# Shaping a minibinder for a MoaD/ThiS family protein

The starting design is a 91-residue minibinder that lays its first helix across the strands and adjoining loops of a MoaD/ThiS family protein from Thermofilum sp. All structures and binding effects described here are computed, not measured.

Target sequence: MSAISVRLKILPPLAKSGTIERDYSLTGARLIDVLQLAHEEGLTDMGKIVDGKEIREGVVVLVNGKTVYEIDYKLDTNSKVVILPLVTGG

Starting binder sequence: SNMTVNEIVDYVIYLLYFVLSLASKKKKSGIVTLNLTFELEGEKVKITIEVEIDAKNKKIKLLKQKIEDPLGYADELKKKLVKRIKEEFEN

The two are predicted to dock like this:
């Protein structure tokens, strides 16, 4: 099982400090696994992105430029994951 | 939340990816106008862009932009948006 490259980008205010970019090398990862890693690293508050087993309303997750709706989406190729809010400002 | 010029450009680009994803799912091409307000160095920056979406070919063409920026970043934002939209969505 080969590792894949995952580049995570989280836009404000979903990131705790500005725009966050983080690279991961992962095997068998799902979107939720990447979010958990970022949360544990203190990069984001997962509660702003996910509500139970669902992506929150007003949050968009893009994987390689396509909207993903499921937190258990499998990342089985090199992936760029971008997370942005639909509403900006403070 | 206060954003930099590059963060504002990134937000617009990824919002356009989201809009294109919706248009492709519905197979609906057309003209979309986005009216966005950001905070940059404590001042409001207003960006209006008009784009033509080709859902079939997954392309976006920038038609018009208007940037209201009291700090003088408008030219930089316009140049970066033109460049990034061309790179990401045009052939």
């Amino acid at each position: 099982m080969s590792a894949i490259s995952v580049r995570l980008k989280i836009l404000p205010p979903l990131a705790k400090s500005g725009t966050i970019e983080r690279d991961y090398s992962l095997t068998g990862a799902r979107l939720i696994d990447v979010l958990q890693l970022a949360h544990e690293e203190g990069l984001t508050d997962m509660g702003k992105i996910v509500d139970g087993k669902e992506i929150r309303e007003g949050v968009v997750v893009l994987v390689n430029g396509k909207t993903v709706y499921e937190i258990d989406y499998k990342l089985d190729t090199n992936s760029k994951v971008v997370i942005l809010p639909l509403v900006t400002g403070g | 939340s206060n954003m930099t010029v590059n963060e504002i450009v990134d937000y617009v680009i990824y919002l356009l990816y989201f809009v294109l994803s919706l248009a492709s799912k519905k197979k609906k091409s057309g003209i979309v106008t986005l009216n966005l307000t950001f905070e940059l160095e404590g001042e409001k920056v207003k960006i209006t862009i008009e784009v033509e979406i080709d859902a079939k070919n997954k392309k976006i063409k920038l038609l018009k932009q208007k940037i209201e920026d009291p700090l003088g970043y408008a030219d930089e934002l316009k140049k970066k948006l033109v460049k990034r939209i061309k790179e990401e969505f045009e052939n």

Near the beginning of the helix, binder E7 hydrogen-bonds to target T19, and binder D10 forms a salt bridge with target K9. In the middle, the binder's Y11, Y14 and F18 cover a largely nonpolar surface that includes target L11, V60, L62, V82, L84 and L86. Farther along, binder Y17 rests against target G65, and binder S21 hydrogen-bonds to target T67. From the binder's first strand, the backbone of T37 bonds to target T88.

Each round alters the parent, meaning the best design so far.

## Round 1: L15R/S21D

Per the model, L15R/S21D probably enhances recognition of the target. Binder L15 only grazes target L84 and L86, whereas arginine lies against L86 and hydrogen-bonds to its backbone. Aspartate at 21 keeps serine's bonds to target T67 and adds contact with target K66, a suitable neighbour for an acid. Either change could be responsible, and both are carried forward.

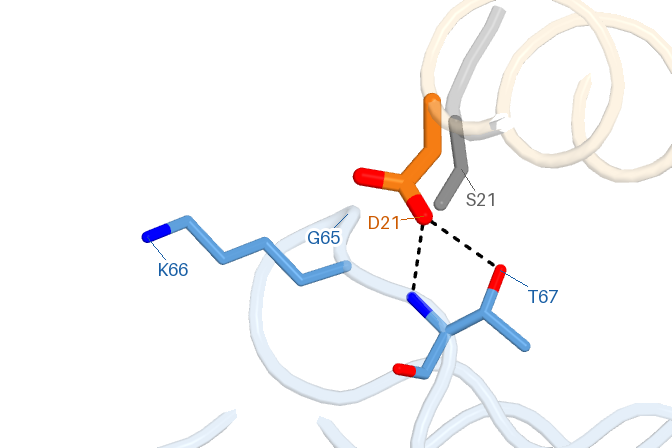
S21D is shown by target G65, K66 and T67, with the old side chain gray, the new one orange and target residues blue. These views use one predicted model apiece and draw its polar contacts as dashes; some don't hold up in repeat predictions, and the text doesn't count them.

## Round 2: D21E

Judged against the parent, D21E confers greatly diminished predicted binding. Glutamate still touches target K66 but loses the hydrogen bonds to the backbone and side chain of target T67. Since the charge is unchanged, the extra methylene probably carries the carboxylate out of bonding position. The parent keeps D21.

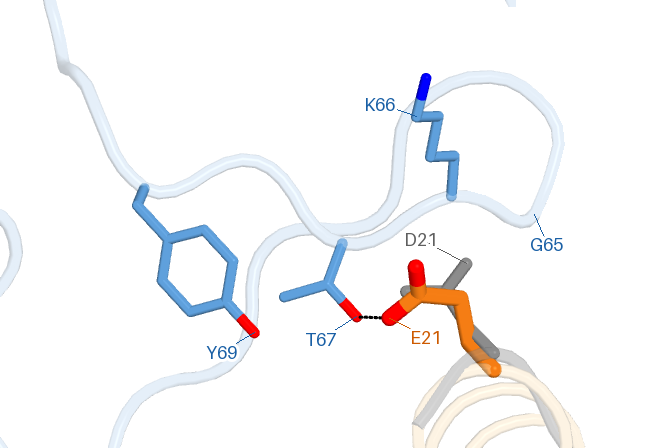
D21E appears beside target G65, K66, T67 and Y69.

## Round 3: Y14K/F38H

Y14K/F38H is predicted to make the binder engage the target far less well. In the parent, Y14 lies across target K9, L62, V82 and L84 and hydrogen-bonds to K80, while F38, on the binder's first strand, meets target T88. The variant cannot be placed reliably. A lysine near the target's lysines is plausibly repelled, but neither change is tested alone. Both are dropped.

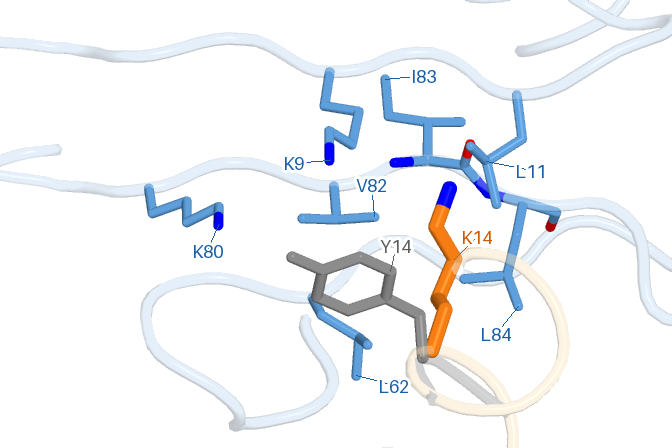
Y14K is laid onto the parent's pose near target K9, L62, K80, V82 and L84.

## Round 4: F18N/F38W

Introduced into this binder, F18N/F38W is a large setback for modelled binding. The parent's F18 covers target V60, T67 and L86, a patch that small, polar asparagine would fill poorly, and tryptophan may be too bulky beside target T88. With no dependable structure for the variant, both explanations are conjecture. The parent stands.

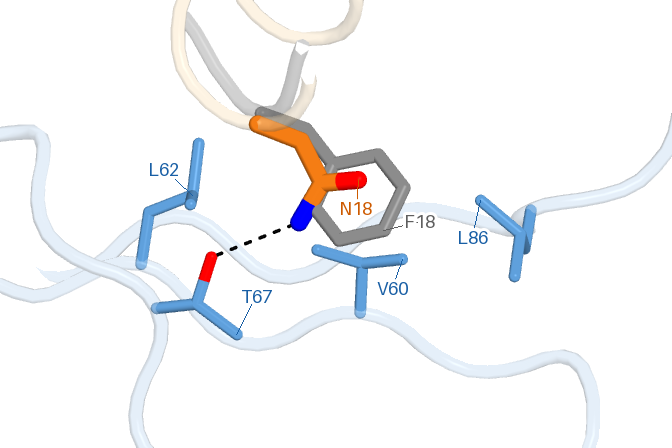
F18N is drawn with target V60, L62, T67 and L86.

## Round 5: E7L/F18V/E39Q

According to the model, E7L/F18V/E39Q probably impairs recognition severely. Leucine at 7 touches target L11 and P12 but cannot keep the hydrogen bonds to T19. Valine at 18 meets target L62 and gives up V60, T67 and L86. Binder position 39 is peripheral before and after, so the losses at 7 and 18 are the likelier causes. None of the changes is kept.

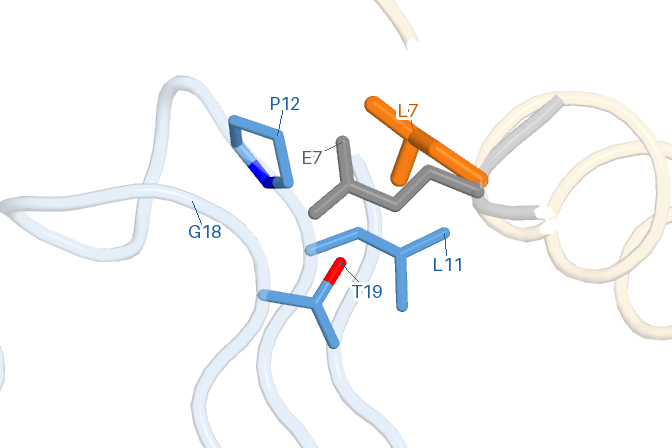
E7L is seen with target L11, P12, G18 and T19.

## Round 6: M3W

Compared with the parent, M3W confers improved binding in the prediction. In the loop before the binder's first helix, methionine contacts target P12. Tryptophan keeps that contact and also reaches target T88, so its broad ring may help by spanning separate target loops. W3 joins the parent.

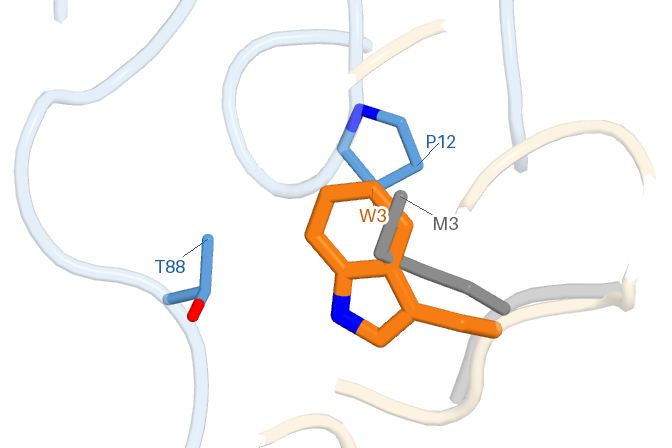
M3W is shown with target P12 and T88.

## Round 7: Y14E/L22Q

With Y14E/L22Q, the design is expected to bind about as well as before. Glutamate at 14 replaces tyrosine's hydrogen bond to target K80 with a salt bridge and touches target L11, but loses contact with K9 and L62. Farther along the helix, glutamine hydrogen-bonds to target Y69, which leucine scarcely reaches. Gains and losses may cancel, and the pair is not adopted.

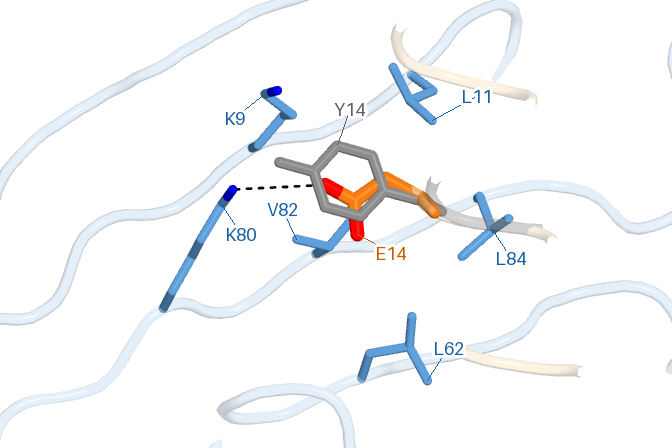
Y14E appears among target K9, L11, L62, K80, V82 and L84.

## Round 8: E7D

In this binder, E7D is a roughly neutral change for predicted binding. The shorter acid still touches target P12 and hydrogen-bonds to the side chain of T19, although the bond to that residue's backbone is gone. What remains appears sufficient. The parent retains E7.

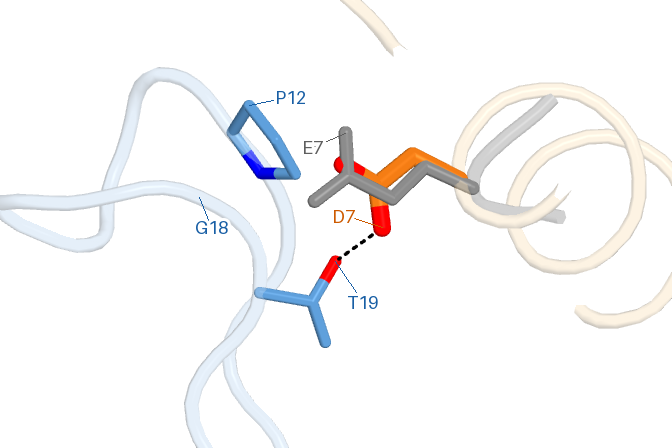
E7D is drawn beside target P12, G18 and T19.

## Round 9: E7R

Per the model, E7R probably weakens recognition greatly. Arginine only brushes target P12 and makes no bond to T19, and binder T37 loses its backbone bond to target G89. Arginine's side chain donates hydrogen bonds, whereas this target loop seems to call for an acceptor. The change is discarded.

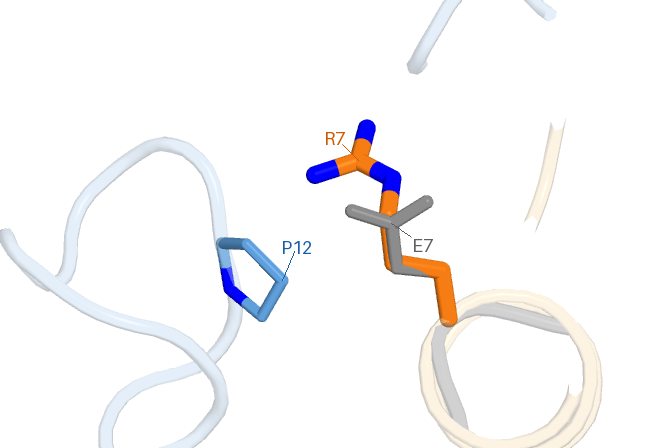
E7R is shown near target P12, with the parent laid onto the new pose.

## Round 10: E7D/Y17M

Judged against the parent, E7D/Y17M confers essentially no change in computed binding. Aspartate again holds a hydrogen bond to target T19. At helix position 17, tyrosine and methionine alike only skim target L62 and G65, which may explain the tolerance. Neither change is kept.

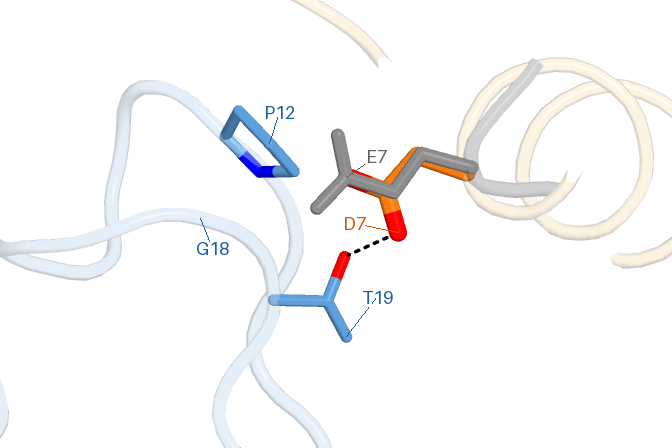
E7D from this pair appears with target P12, G18 and T19.

## Round 11: F18D

F18D is predicted to make the design bind the target less well. Aspartate stays against target V60 and hydrogen-bonds to T67, but no longer reaches L86. The new bond probably cannot repay the loss of the ring and the cost of putting a charge on a nonpolar patch. F18 stays.

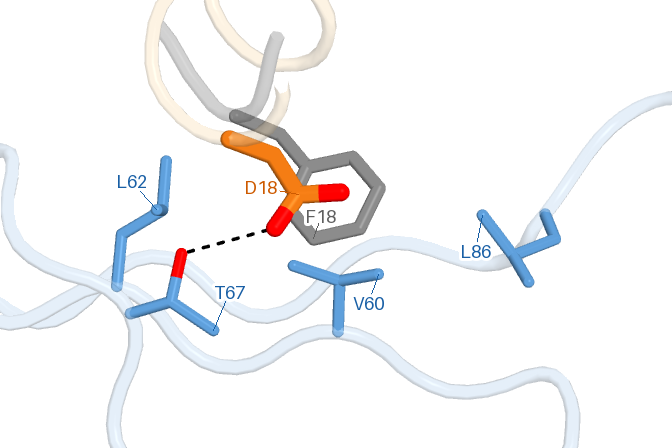
F18D is seen among target V60, L62, T67 and L86.

## Round 12: E7D/D10E/Y14E

Introduced together, E7D/D10E/Y14E is an improvement for modelled binding. Binder D7 touches target P12 and G18 and bonds to both the backbone and side chain of T19. The longer acid at 10 keeps the salt bridge to target K9, lies against that lysine, and escapes a close approach to the like-charged target E21. Binder E14 gives up target L62 but forms salt bridges with target K9 and K80.

E7D alone and Y14E with L22Q are about neutral, which points to D10E or to cooperation among the acids, though no variant separates these possibilities. All three changes enter the parent.

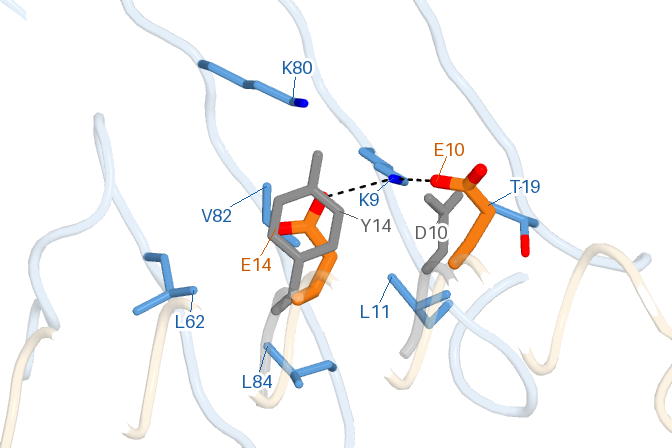
Y14E and D10E are shown with target residues including K9, K80, V82 and L84.

## Round 13: D7Q/F18I

The model indicates that D7Q/F18I probably impairs recognition severely. Glutamine at 7 loses the hydrogen bonds to target T19. Isoleucine at 18 keeps target V60 and L62 but trades L86 for L84. Binder E14 also loses its salt bridges, suggesting a disturbance along the helix that cannot be assigned to either change. The parent is unchanged.

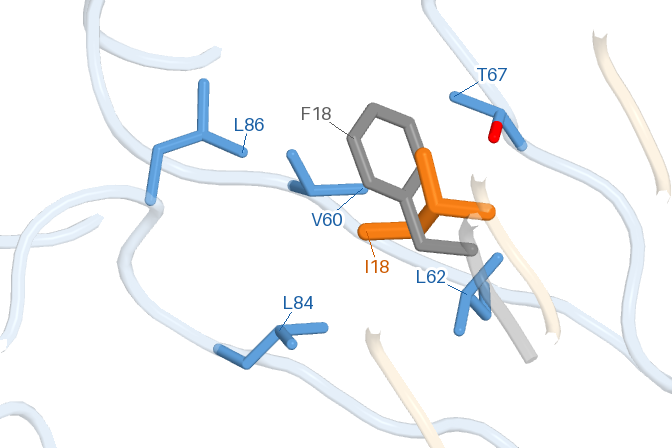
F18I is drawn among target V60, L62, T67, L84 and L86.

## Round 14: Y11L/D21N

Relative to the parent, Y11L/D21N confers much weaker predicted binding. Leucine preserves contact with target L11, L84, P85 and T88 but, lacking a hydroxyl, loses tyrosine's bonds to the backbone of target P85 and L86. Asparagine at 21 keeps aspartate's contacts while removing the negative charge beside target K66. Either loss could matter, and both changes are dropped.

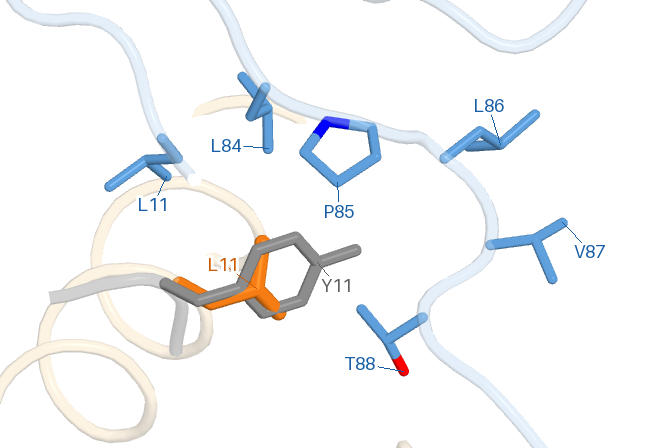
Y11L appears with target L11, L84, P85, L86 and T88.

## Round 15: E10K

E10K is expected to make the design bind far less well. Lysine finds a salt bridge with target E21 but forfeits the one with target K9, and binder D7 loses its bond to the backbone of target T19. Pairing with K9 appears to be worth much more than the substitute. E10 remains.

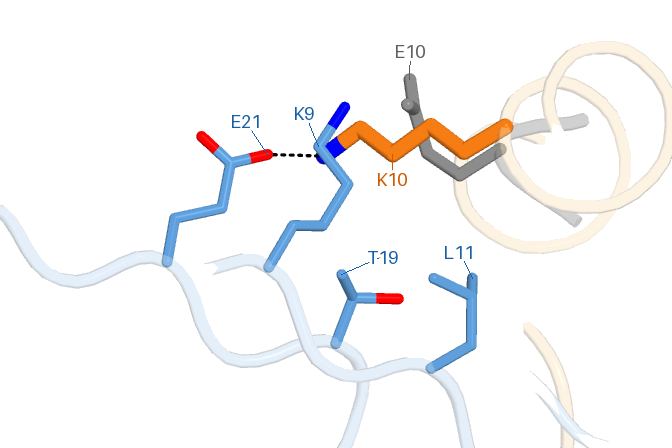
E10K is shown beside target K9, L11, T19 and E21.

## Round 16: E14M

Placed in this binder, E14M is a setback for computed binding. Methionine maintains contact with target V82 and L84 but cannot form the salt bridges to K9 and K80. Nonpolar contact alone seems insufficient here, since glutamate and the earlier tyrosine both also offer target K80 a polar partner. E14 is retained.

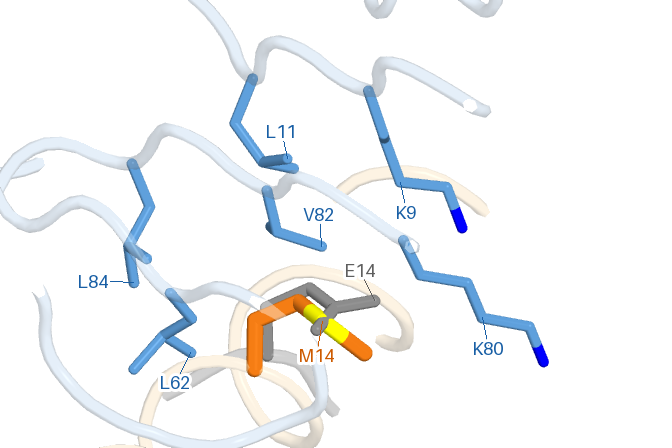
E14M is seen among target K9, K80, V82 and L84.

## Round 17: W3M

Per the model, W3M probably leaves recognition intact. Methionine keeps the contact with target P12 and loses the one with T88. The contacts do not explain why tryptophan's earlier advantage fails to show in this parent. W3 stays.

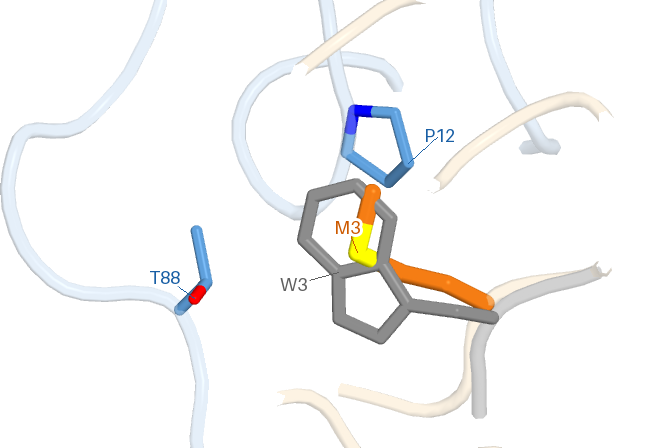
W3M is drawn with target P12 and T88.

## The resulting design

The best design overall comes from round 12 and carries M3W/E7D/D10E/Y14E/L15R/S21D. It is predicted to bind far better than the starting design, and its interface is modelled with confidence.

Final binder sequence: SNWTVNDIVEYVIERLYFVLDLASKKKKSGIVTLNLTFELEGEKVKITIEVEIDAKNKKIKLLKQKIEDPLGYADELKKKLVKRIKEEFEN

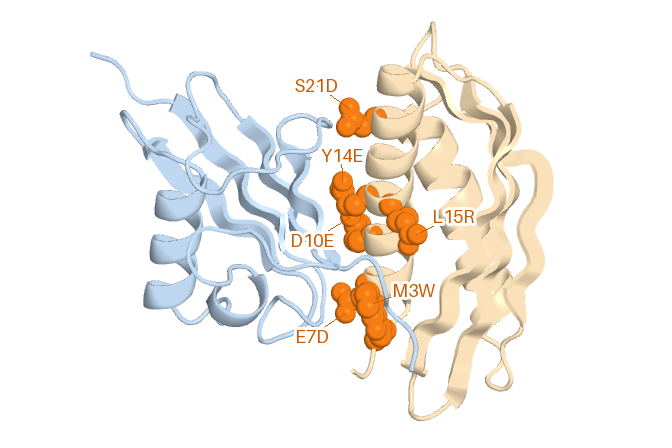
The whole final complex shows the target in pale blue and the binder in pale orange, with side chains that differ from the start as orange spheres.

## What this target wants from a binder

The predictions favor a helix that combines aromatic contacts with well-placed acids. Binder position 7 suits either aspartate or glutamate, accepting hydrogen bonds from target T19. Glutamates at 10 and 14 together complement target K9 and K80, although tyrosine also serves at 14. Length matters at 21, where aspartate bonds to target T67 and glutamate does not.

For the nonpolar surface, the favored design has phenylalanine at 18 over target V60, L62 and L86. Its tyrosine at 11 and arginine at 15 add hydrogen bonds to the target backbone around P85 and L86, though neither position is tested alone. Binder T37 and F38 hold the target's tail around T88, and tryptophan at 3 helps in one setting but is dispensable in another.

The predictions argue against positive charge at 7 or 10, methionine in place of glutamate at 14, aspartate at 18 and a longer acid at 21. Lysine at 14, leucine at 11, uncharged residues at 7 or asparagine at 21, and other replacements for the phenylalanines at 18 and 38 also warrant caution, although that evidence comes only from combined changes.